# Reviewing a minibinder for a Paraburkholderia PAAR domain-containing protein

The starting design was a 66-residue minibinder, modelled with its third strand paired along an exposed strand of a PAAR domain-containing protein from Paraburkholderia.

Target sequence: MTTYYAIVDGDPISSGGNVHVLERDEWIEGPDGRERAVAYLGDQAYCEACKTWGVLVPHAGIARYLRTDHHKRGAQAVSGDGVICKCEPMPVVMAVYGRSESMDDIGDSARLLKAQTPSRDIYDERFTLTDREGNPLRNVRYRVRTGSNVLASGVTDSGGRTQRIVTNGSQALRLEVEH

Starting design: GKKLNKYFYFDLKKDEGFSYEDLQDYVNEKLEPIRPLLDIVKEVTLFINYKGETYVITIERRKLNQ

Structure prediction before any mutation:
Amino acid sequence: MTTYYAIVDGDPISSGGNVHVLERDEWIEGPDGRERAVAYLGDQAYCEACKTWGVLVPHAGIARYLRTDHHKRGAQAVSGDGVICKCEPMPVVMAVYGRSESMDDIGDSARLLKAQTPSRDIYDERFTLTDREGNPLRNVRYRVRTGSNVLASGVTDSGGRTQRIVTNGSQALRLEVEH
Amino acid sequence: GKKLNKYFYFDLKKDEGFSYEDLQDYVNEKLEPIRPLLDIVKEVTLFINYKGETYVITIERRKLNQ
């Protein structure tokens, strides 16, 4: 059994710095009596070590179905989730102020889901390229690769979109564009 | 189903000699750890500043099998 704790605004990350929750939809009262906003995957954290803003991503070993899902915010961040920044290894978030909320993963459900892995799910993916004003970047030549294998190439359409690429969800895709 | 969107901001602070290949490598290095998030949200948008220009890349994933 592994226990995972909620992450809130101000919680530290392992490389120095803190989580910053801008969209304040749910709150947890900490041991200091202060209410702090609950963090969700996609929220930001500032990494003091590399001096960059990072993004909270799944990294903790919690089973996906055990993550609290907010109708607006999506999946909740938990202790041990990662921060994408410049650091290697990737920093992790640590629960300090939201520990009154926890989720216990007893392993049975995770073992059942793991036995169905690798996933048989099939996806497609599409990239859209725009400038900062939202104008589509049309007629941009692109390639999408997995390793040395080119899966798709072409030029972006009037909406700045690539063709859709069928994936199994586990493939590492590399997008290359030419100017 | 509601469309769930997440936004990520990356600022490339590189000195002289920054090549277009370095931008491609940096963007793809940042995309790979984010890809598992596509299992949770439908769409991810990256804002990347490079040599005074801002590039916005949106990744949409659809599940094809039920």
């Amino acid at each position: 059994m592994t226990t995972y704790y909620a992450i809130v605004d101000g919680d530290p990350i392992s490389s120095g710095g803190n989580v910053h929750v801008l969209e304040r939809d749910e709150w947890i009262e900490g041991p200091d009596g202060r209410e702090r906003a609950v963090a969700y995957l996609g929220d930001q954290a500032y990494c003091e070590a590399c001096k960059t803003w990072g993004v909270l991503v799944p990294h903790a070993g919690i089973a996906r179905y055990l993550r609290t899902d907010h109708h607006k915010r999506g999946a909740q961040a938990v202790s041990g989730d990662g921060v994408i920044c410049k650091c290697e290894p990737m920093p992790v978030v640590m629960a300090v102020y939201g520990r009154s909320e926890s989720m216990d993963d007893i392993g049975d459900s995770a073992r059942l889901l793991k036995a169905q892995t690798p996933s048989r799910d099939i996806y497609d993916e599409r990239f859209t390229l725009t400038d900062r004003e939202g104008n589509p970047l049309r007629n941009v030549r692109y390639r999408v690769r997995t390793g040395s294998n080119v899966l798709a190439s072409g030029v972006t359409d009037s909406g700045g979109r690539t063709q859709r690429i069928v994936t199994n969800g586990s493939q590492a895709l590399r997008l290359e564009v030419e100017h | 189903g509601k469309k769930l969107n997440k936004y990520f901001y990356f600022d490339l602070k590189k000195d002289e000699g920054f090549s277009y290949e370095d931008l491609q490598d940096y963007v793809n290095e940042k995309l790979e750890p984010i890809r598992p998030l596509l299992d949770i949200v439908k769409e991810v948008t990256l804002f990347i500043n490079y040599k005074g220009e801002t590039y916005v890349i949106t990744i949409e994933r659809r599940k094809l099998n039920q």

Binder V56, T58, E60, R62 and L64 made backbone hydrogen bonds along the target stretch from T130 to I122. Beside them, the binder's helix lay against target L173 to H179, with its far end reaching target I84, L41 and A75.

All structures and binding effects here are computational predictions, with no experimental measurements behind them. Each variant was built on, and compared with, the best design so far, called the baseline.

## Y20L and I59F

Combining Y20L and I59F gave a predicted loss. In the helix, binder Y20 had hydrogen-bonded to the backbone of target V177 and lain against H179, while strand residue I59 met target F127. Leucine lacks tyrosine's hydroxyl, and phenylalanine may have crowded F127, but the variant could not be placed reliably enough to check either idea.

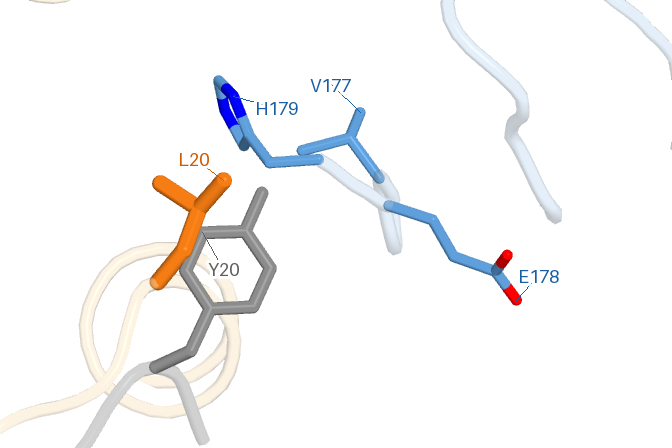
Y20L near target V177, E178 and H179, overlaid on the earlier pose, with the old side chain gray, the new one orange and target residues blue. In every panel, a dashed line is a polar contact in that particular model; the description keeps to bonds found in a majority of the models.

## T58D and K63A

The strand changes T58D and K63A were expected to hurt, and left the binding position uncertain. Binder T58 had paired through its backbone with target T128, and K63 had formed a salt bridge with target D121. Aspartate is poorly suited to strands and alanine cannot keep that bridge, so either could have contributed.

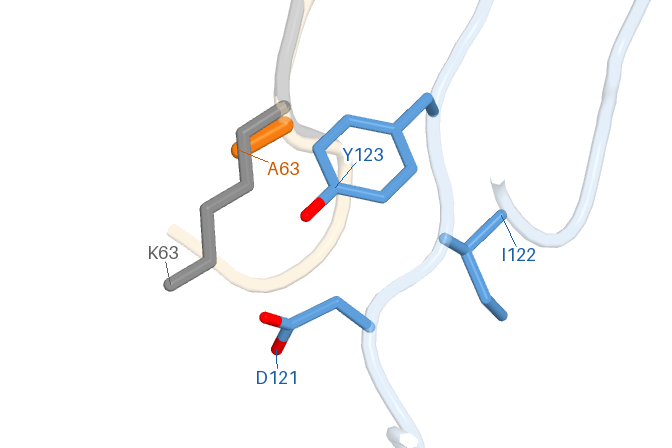
K63A overlaid on the earlier pose, beside target D121, I122 and Y123.

## Y26I, R35I, R62W and K63F

With Y26I, R35I, R62W and K63F, predicted binding was much weaker, and no dependable pose emerged. Binder Y26 had no lasting target contact, but R35, R62 and K63 had paired with target E125, D124 and D121, respectively. Presenting hydrophobic groups to this acidic stretch probably cost much of its attraction.

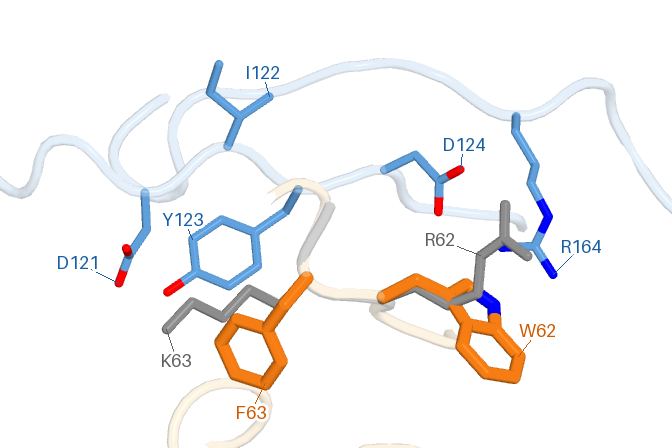
R62W and K63F overlaid on the earlier pose, with target D121 to D124 and R164.

## R35N

R35N alone made the design less likely to bind, by the model. The binder's arginine had reached from the helix to a salt bridge with target E125 while resting on L173. Asparagine is short and neutral, so it probably could do neither, although its placement was unresolved.

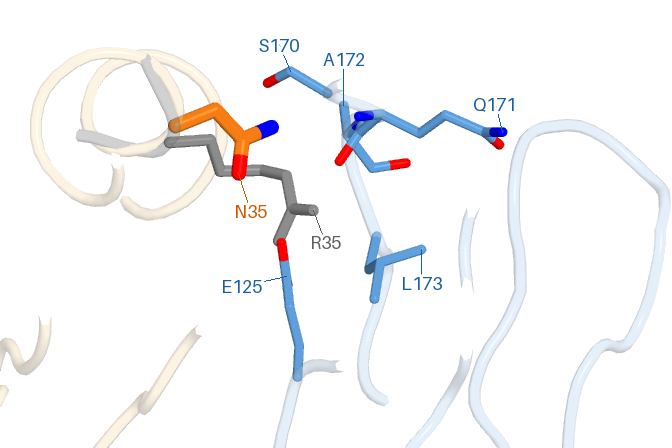
R35N with target E125 and S170 to L173.

## L38V and V56I

L38V with V56I brought a predicted loss and an uncertain pose. Binder L38 had only grazed target E125, while V56 paired with and leaned on target T130. These contacts explain little; valine's poorer fit in a helix is one possibility.

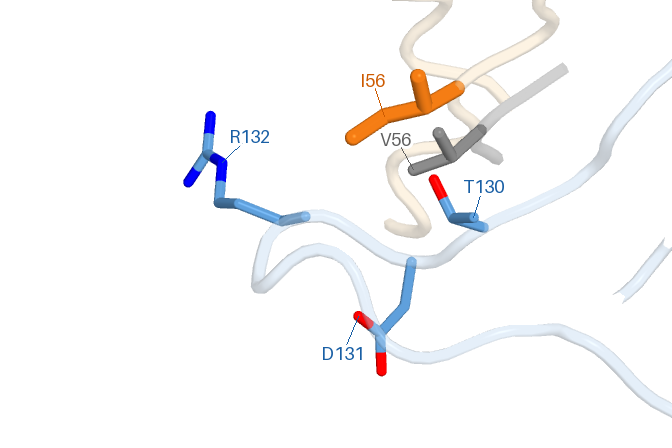
V56I beside target T130, D131 and R132.

## R35V and R61F

R35V and R61F together were expected to hurt badly. Both binder arginines had formed salt bridges with target E125, and R61 also lay on Y123. The model found no convincing arrangement, perhaps because E125 now faced hydrophobic side chains in place of its positive partners.

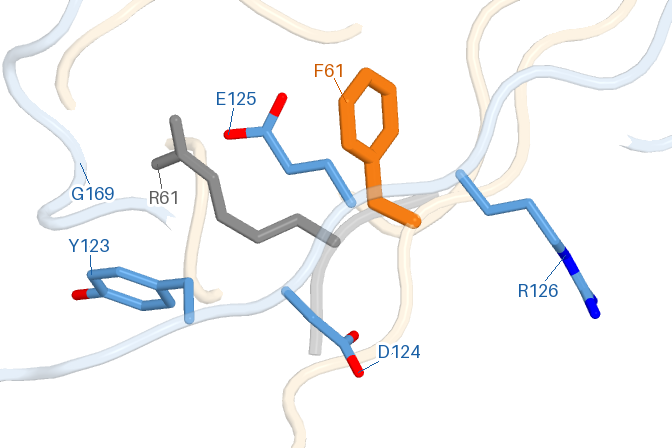
R61F overlaid on the earlier pose, near target Y123 to R126 and G169.

## I59L

I59L gave a predicted gain and became the baseline. The binder's leucine kept the contact with target F127, which binder L31 now touched too. Binder T54 also gained a hydrogen bond to target R132, and E60 settled against target R126. Leucine branches farther from the backbone than isoleucine, which may have let strand and helix sit more snugly around F127.

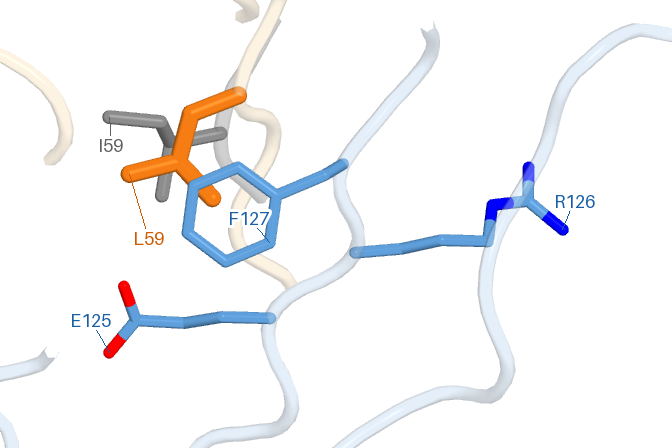
I59L next to target E125, R126 and F127.

## D25V and E32M

Predicted binding became far weaker with the helix changes D25V and E32M, and the pose was indeterminate. Binder D25 had formed a salt bridge with target R174; E32 had touched target A172 and hydrogen-bonded to the L173 backbone. Hydrophobic replacements presumably gave up those polar links.

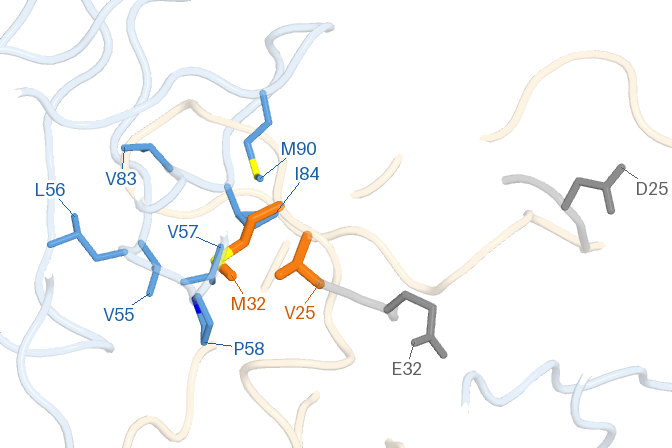
E32M and D25V overlaid on the earlier pose, with target V55 to P58, V83, I84 and M90.

## K3D and F10L

The pair K3D and F10L was expected to help, and both were carried forward. Binder position 3, in a loop, stayed clear of the target. In the first strand, L10 touched target I84 as phenylalanine had, and elsewhere binder I57 picked up target L175. Hydrophobic packing may have improved, but the credit cannot be divided.

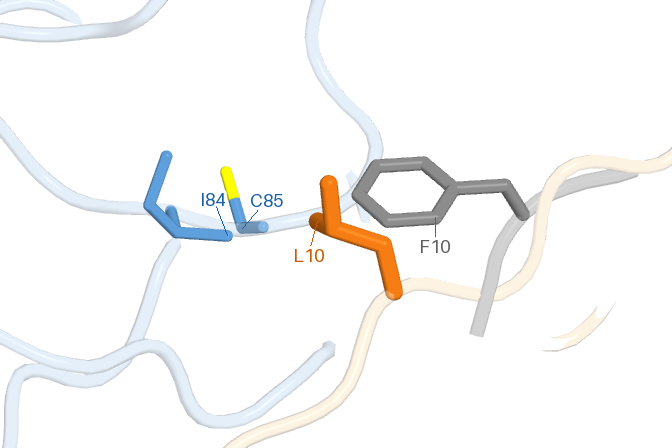
F10L near target I84 and C85, with the old binder overlaid on the new pose.

## K6V, F47T, Y55L and R61K

K6V, F47T, Y55L and R61K made binding more likely, by the model, and all entered the baseline. Binder V6 made a new hydrophobic contact with target V55, whereas binder position 47 remained off the interface and 55 only brushed it. Binder K61 still lay on target Y123 and E125, without arginine's salt bridge. Binder P33 gained target I84, while binder I57 lost target F127. The added packing is a plausible, unisolated cause.

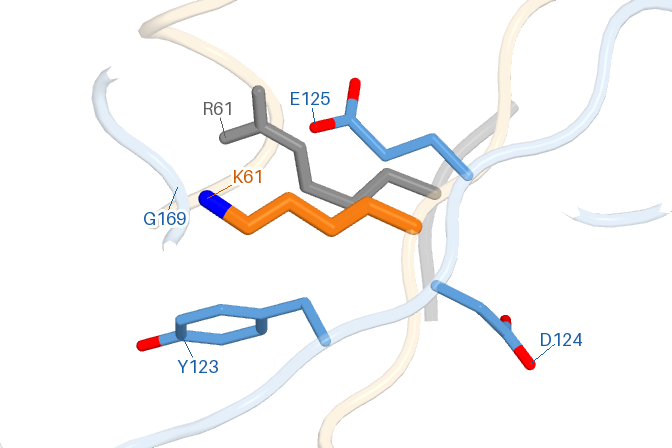
R61K with target Y123, D124, E125 and G169.

## D25M, I57V, E60K and R62K

A large predicted loss followed D25M, I57V, E60K and R62K, with no trustworthy pose. Binder D25 had paired with target R174, I57 had contacted target L129 and L175, and R62 had bridged to target D124. Binder E60 had engaged target R126 and R164, so lysine there probably turned attraction into repulsion, though the other changes may have added to the cost.

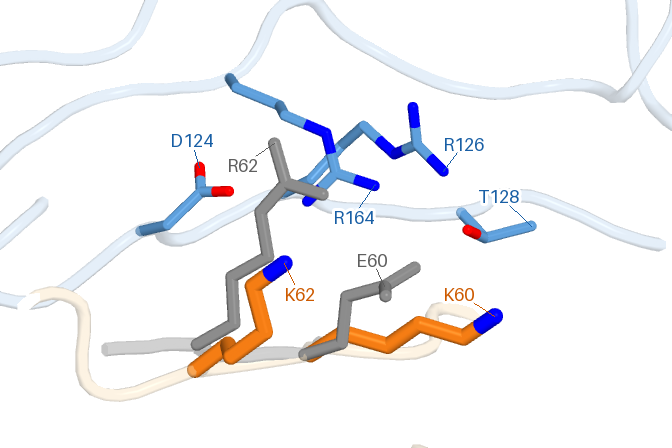
R62K and E60K near target D124, R126, T128 and R164.

## K61R

The reversion K61R left predicted binding essentially unchanged, so the baseline kept lysine. The binder's arginine restored the salt bridge to target E125 and still rested on Y123. Either long, basic side chain apparently sufficed.

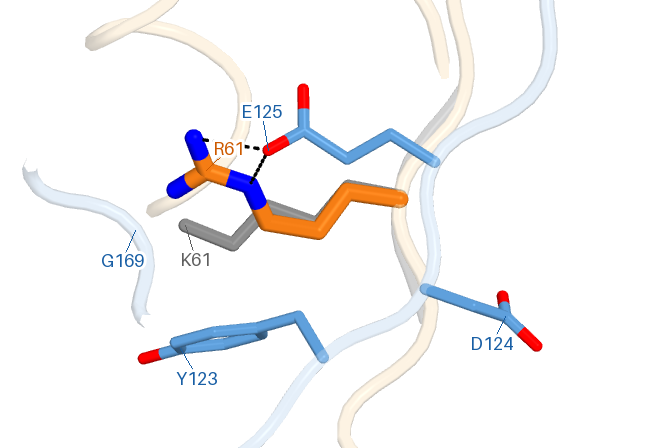
K61R beside target Y123, D124, E125 and G169.

## T58I

T58I made no appreciable predicted difference and was not retained. Like threonine, the binder's isoleucine hydrogen-bonded to target T128 through its backbone. Both are beta-branched and suit strands, which may be what mattered here.

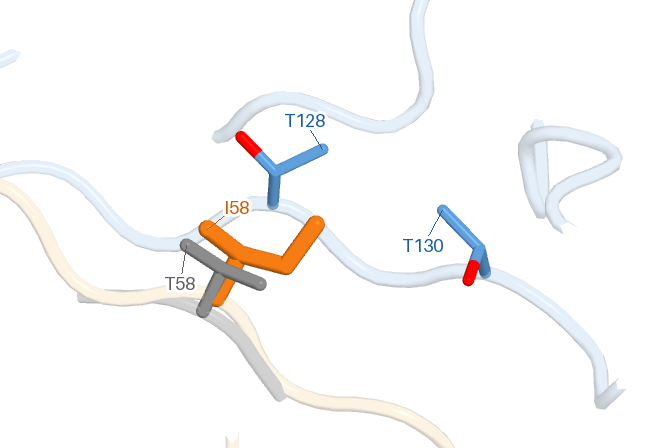
T58I with target T128 and T130.

## N28P and V56I

With N28P and V56I, the design was far less likely to bind, by the model, and had no settled placement. Binder N28 had lain on target R174 and hydrogen-bonded to the L175 backbone, while V56 paired with target T130. Proline would remove that side-chain bond and probably kink the helix, making it the likelier cause.

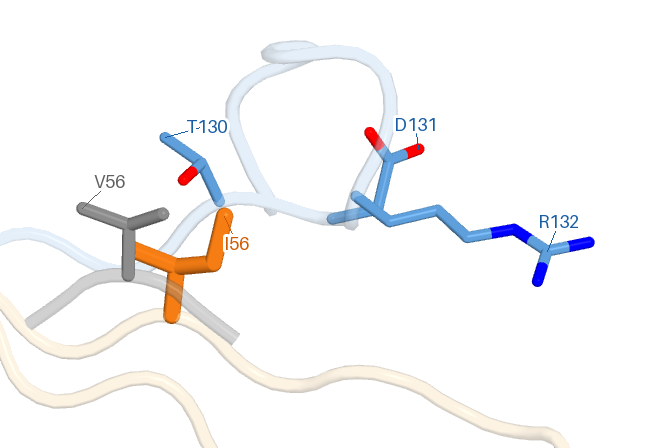
V56I near target T130, D131 and R132.

## Y20R, E32D, L59F and L64F

Y20R, E32D, L59F and L64F were expected to hurt substantially. Binder R20 touched target H179 but lost V177, and the shorter D32 no longer reached the target L173 backbone. Binder F59 kept target F127 but not R126, while F64 stayed paired with target I122 but left D124. The salt bridge from binder D39 to target R64 also disappeared. The cost may have accumulated across these sites.

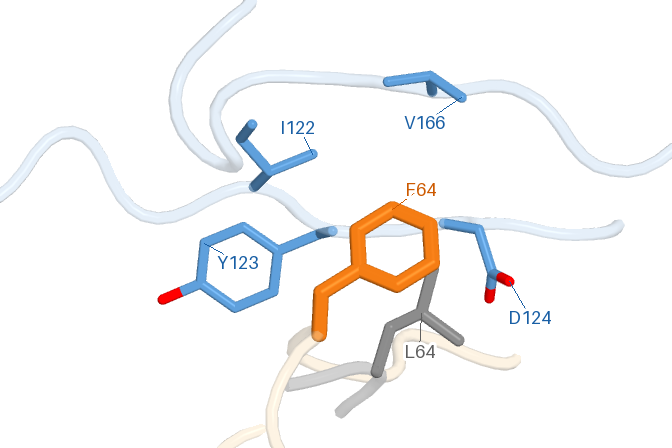
L64F with target I122, Y123, D124 and V166, the old binder overlaid on the new pose.

## L31I and L64G

Predicted binding was weaker with L31I and L64G. Binder I31 met target F127 more fully, but G64 lost leucine's backbone pairing with target I122 and its packing on I122 to D124. Binder K63 let go of target D121, E60 lost packing on target R126, and binder K2 approached the like-charged target R73. Flexible glycine probably let the end of the strand fray.

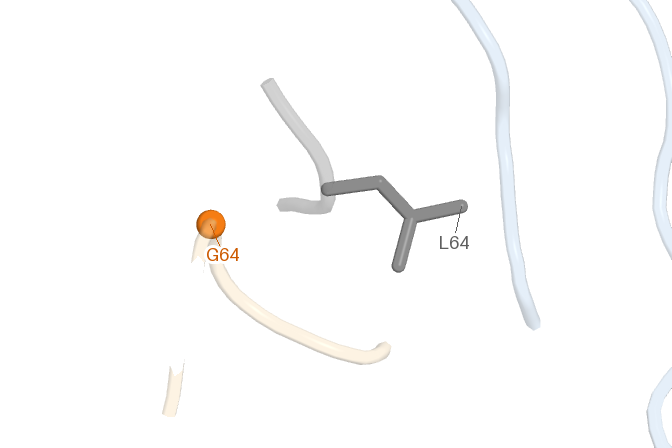
L64G, with the old binder overlaid on the new pose and no target residue close enough to draw.

## F8L and V56I

F8L with V56I produced a predicted gain, and both were kept. Binder L8 preserved the contacts with target V55 and I84, I56 extended its packing from target T130 to D131, and binder L12 reached target K86. V56I had also appeared in losing variants, which suggests their other changes were responsible, though it was never tried alone.

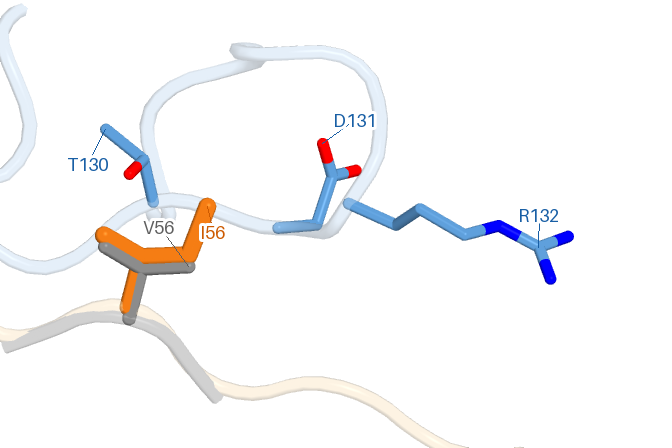
V56I alongside target T130, D131 and R132.

## The resulting design

This last variant was the best overall, with a confidently modelled interface and much stronger predicted binding than the start. It carried K3D, K6V, F8L, F10L, F47T, Y55L, V56I, I59L and R61K.

Final design: GKDLNVYLYLDLKKDEGFSYEDLQDYVNEKLEPIRPLLDIVKEVTLTINYKGETLIITLEKRKLNQ

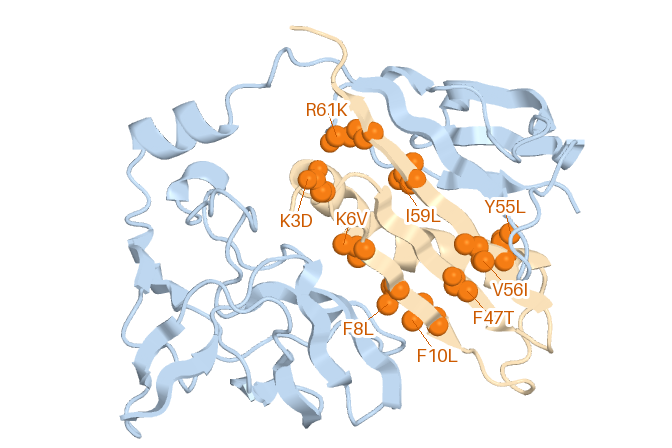
The final complex, with the target pale blue, the binder pale orange and side chains differing from the start as orange spheres.

## What the predictions favor

The predictions favored a binder strand paired with target I122 to T130, with a strand-friendly residue at binder 58 and leucine at 64 holding the end. Charges were best matched to their neighbors: binder R35 to target E125, R62 to D124, K63 to D121, E60 to R126 and R164, and D25 to R174. Binder 61 accepted lysine or arginine. In the helix, binder Y20, Q24, N28 and E32 supplied hydrogen bonds to the target backbone from L173 to V177.

Medium-sized aliphatic side chains suited the hydrophobic sites: binder L59 on target F127, I57 on target L129 and L175, and V6, L8 and L10 across target V55, I84 and C85.

The predictions argued against hydrophobic replacements for the salt bridges, a reversed charge at binder 60, phenylalanine at 59, proline at 28 and glycine at 64. Those warnings came from combined changes; the firmest single-change lessons were to keep arginine at binder 35 and to prefer leucine to isoleucine at 59.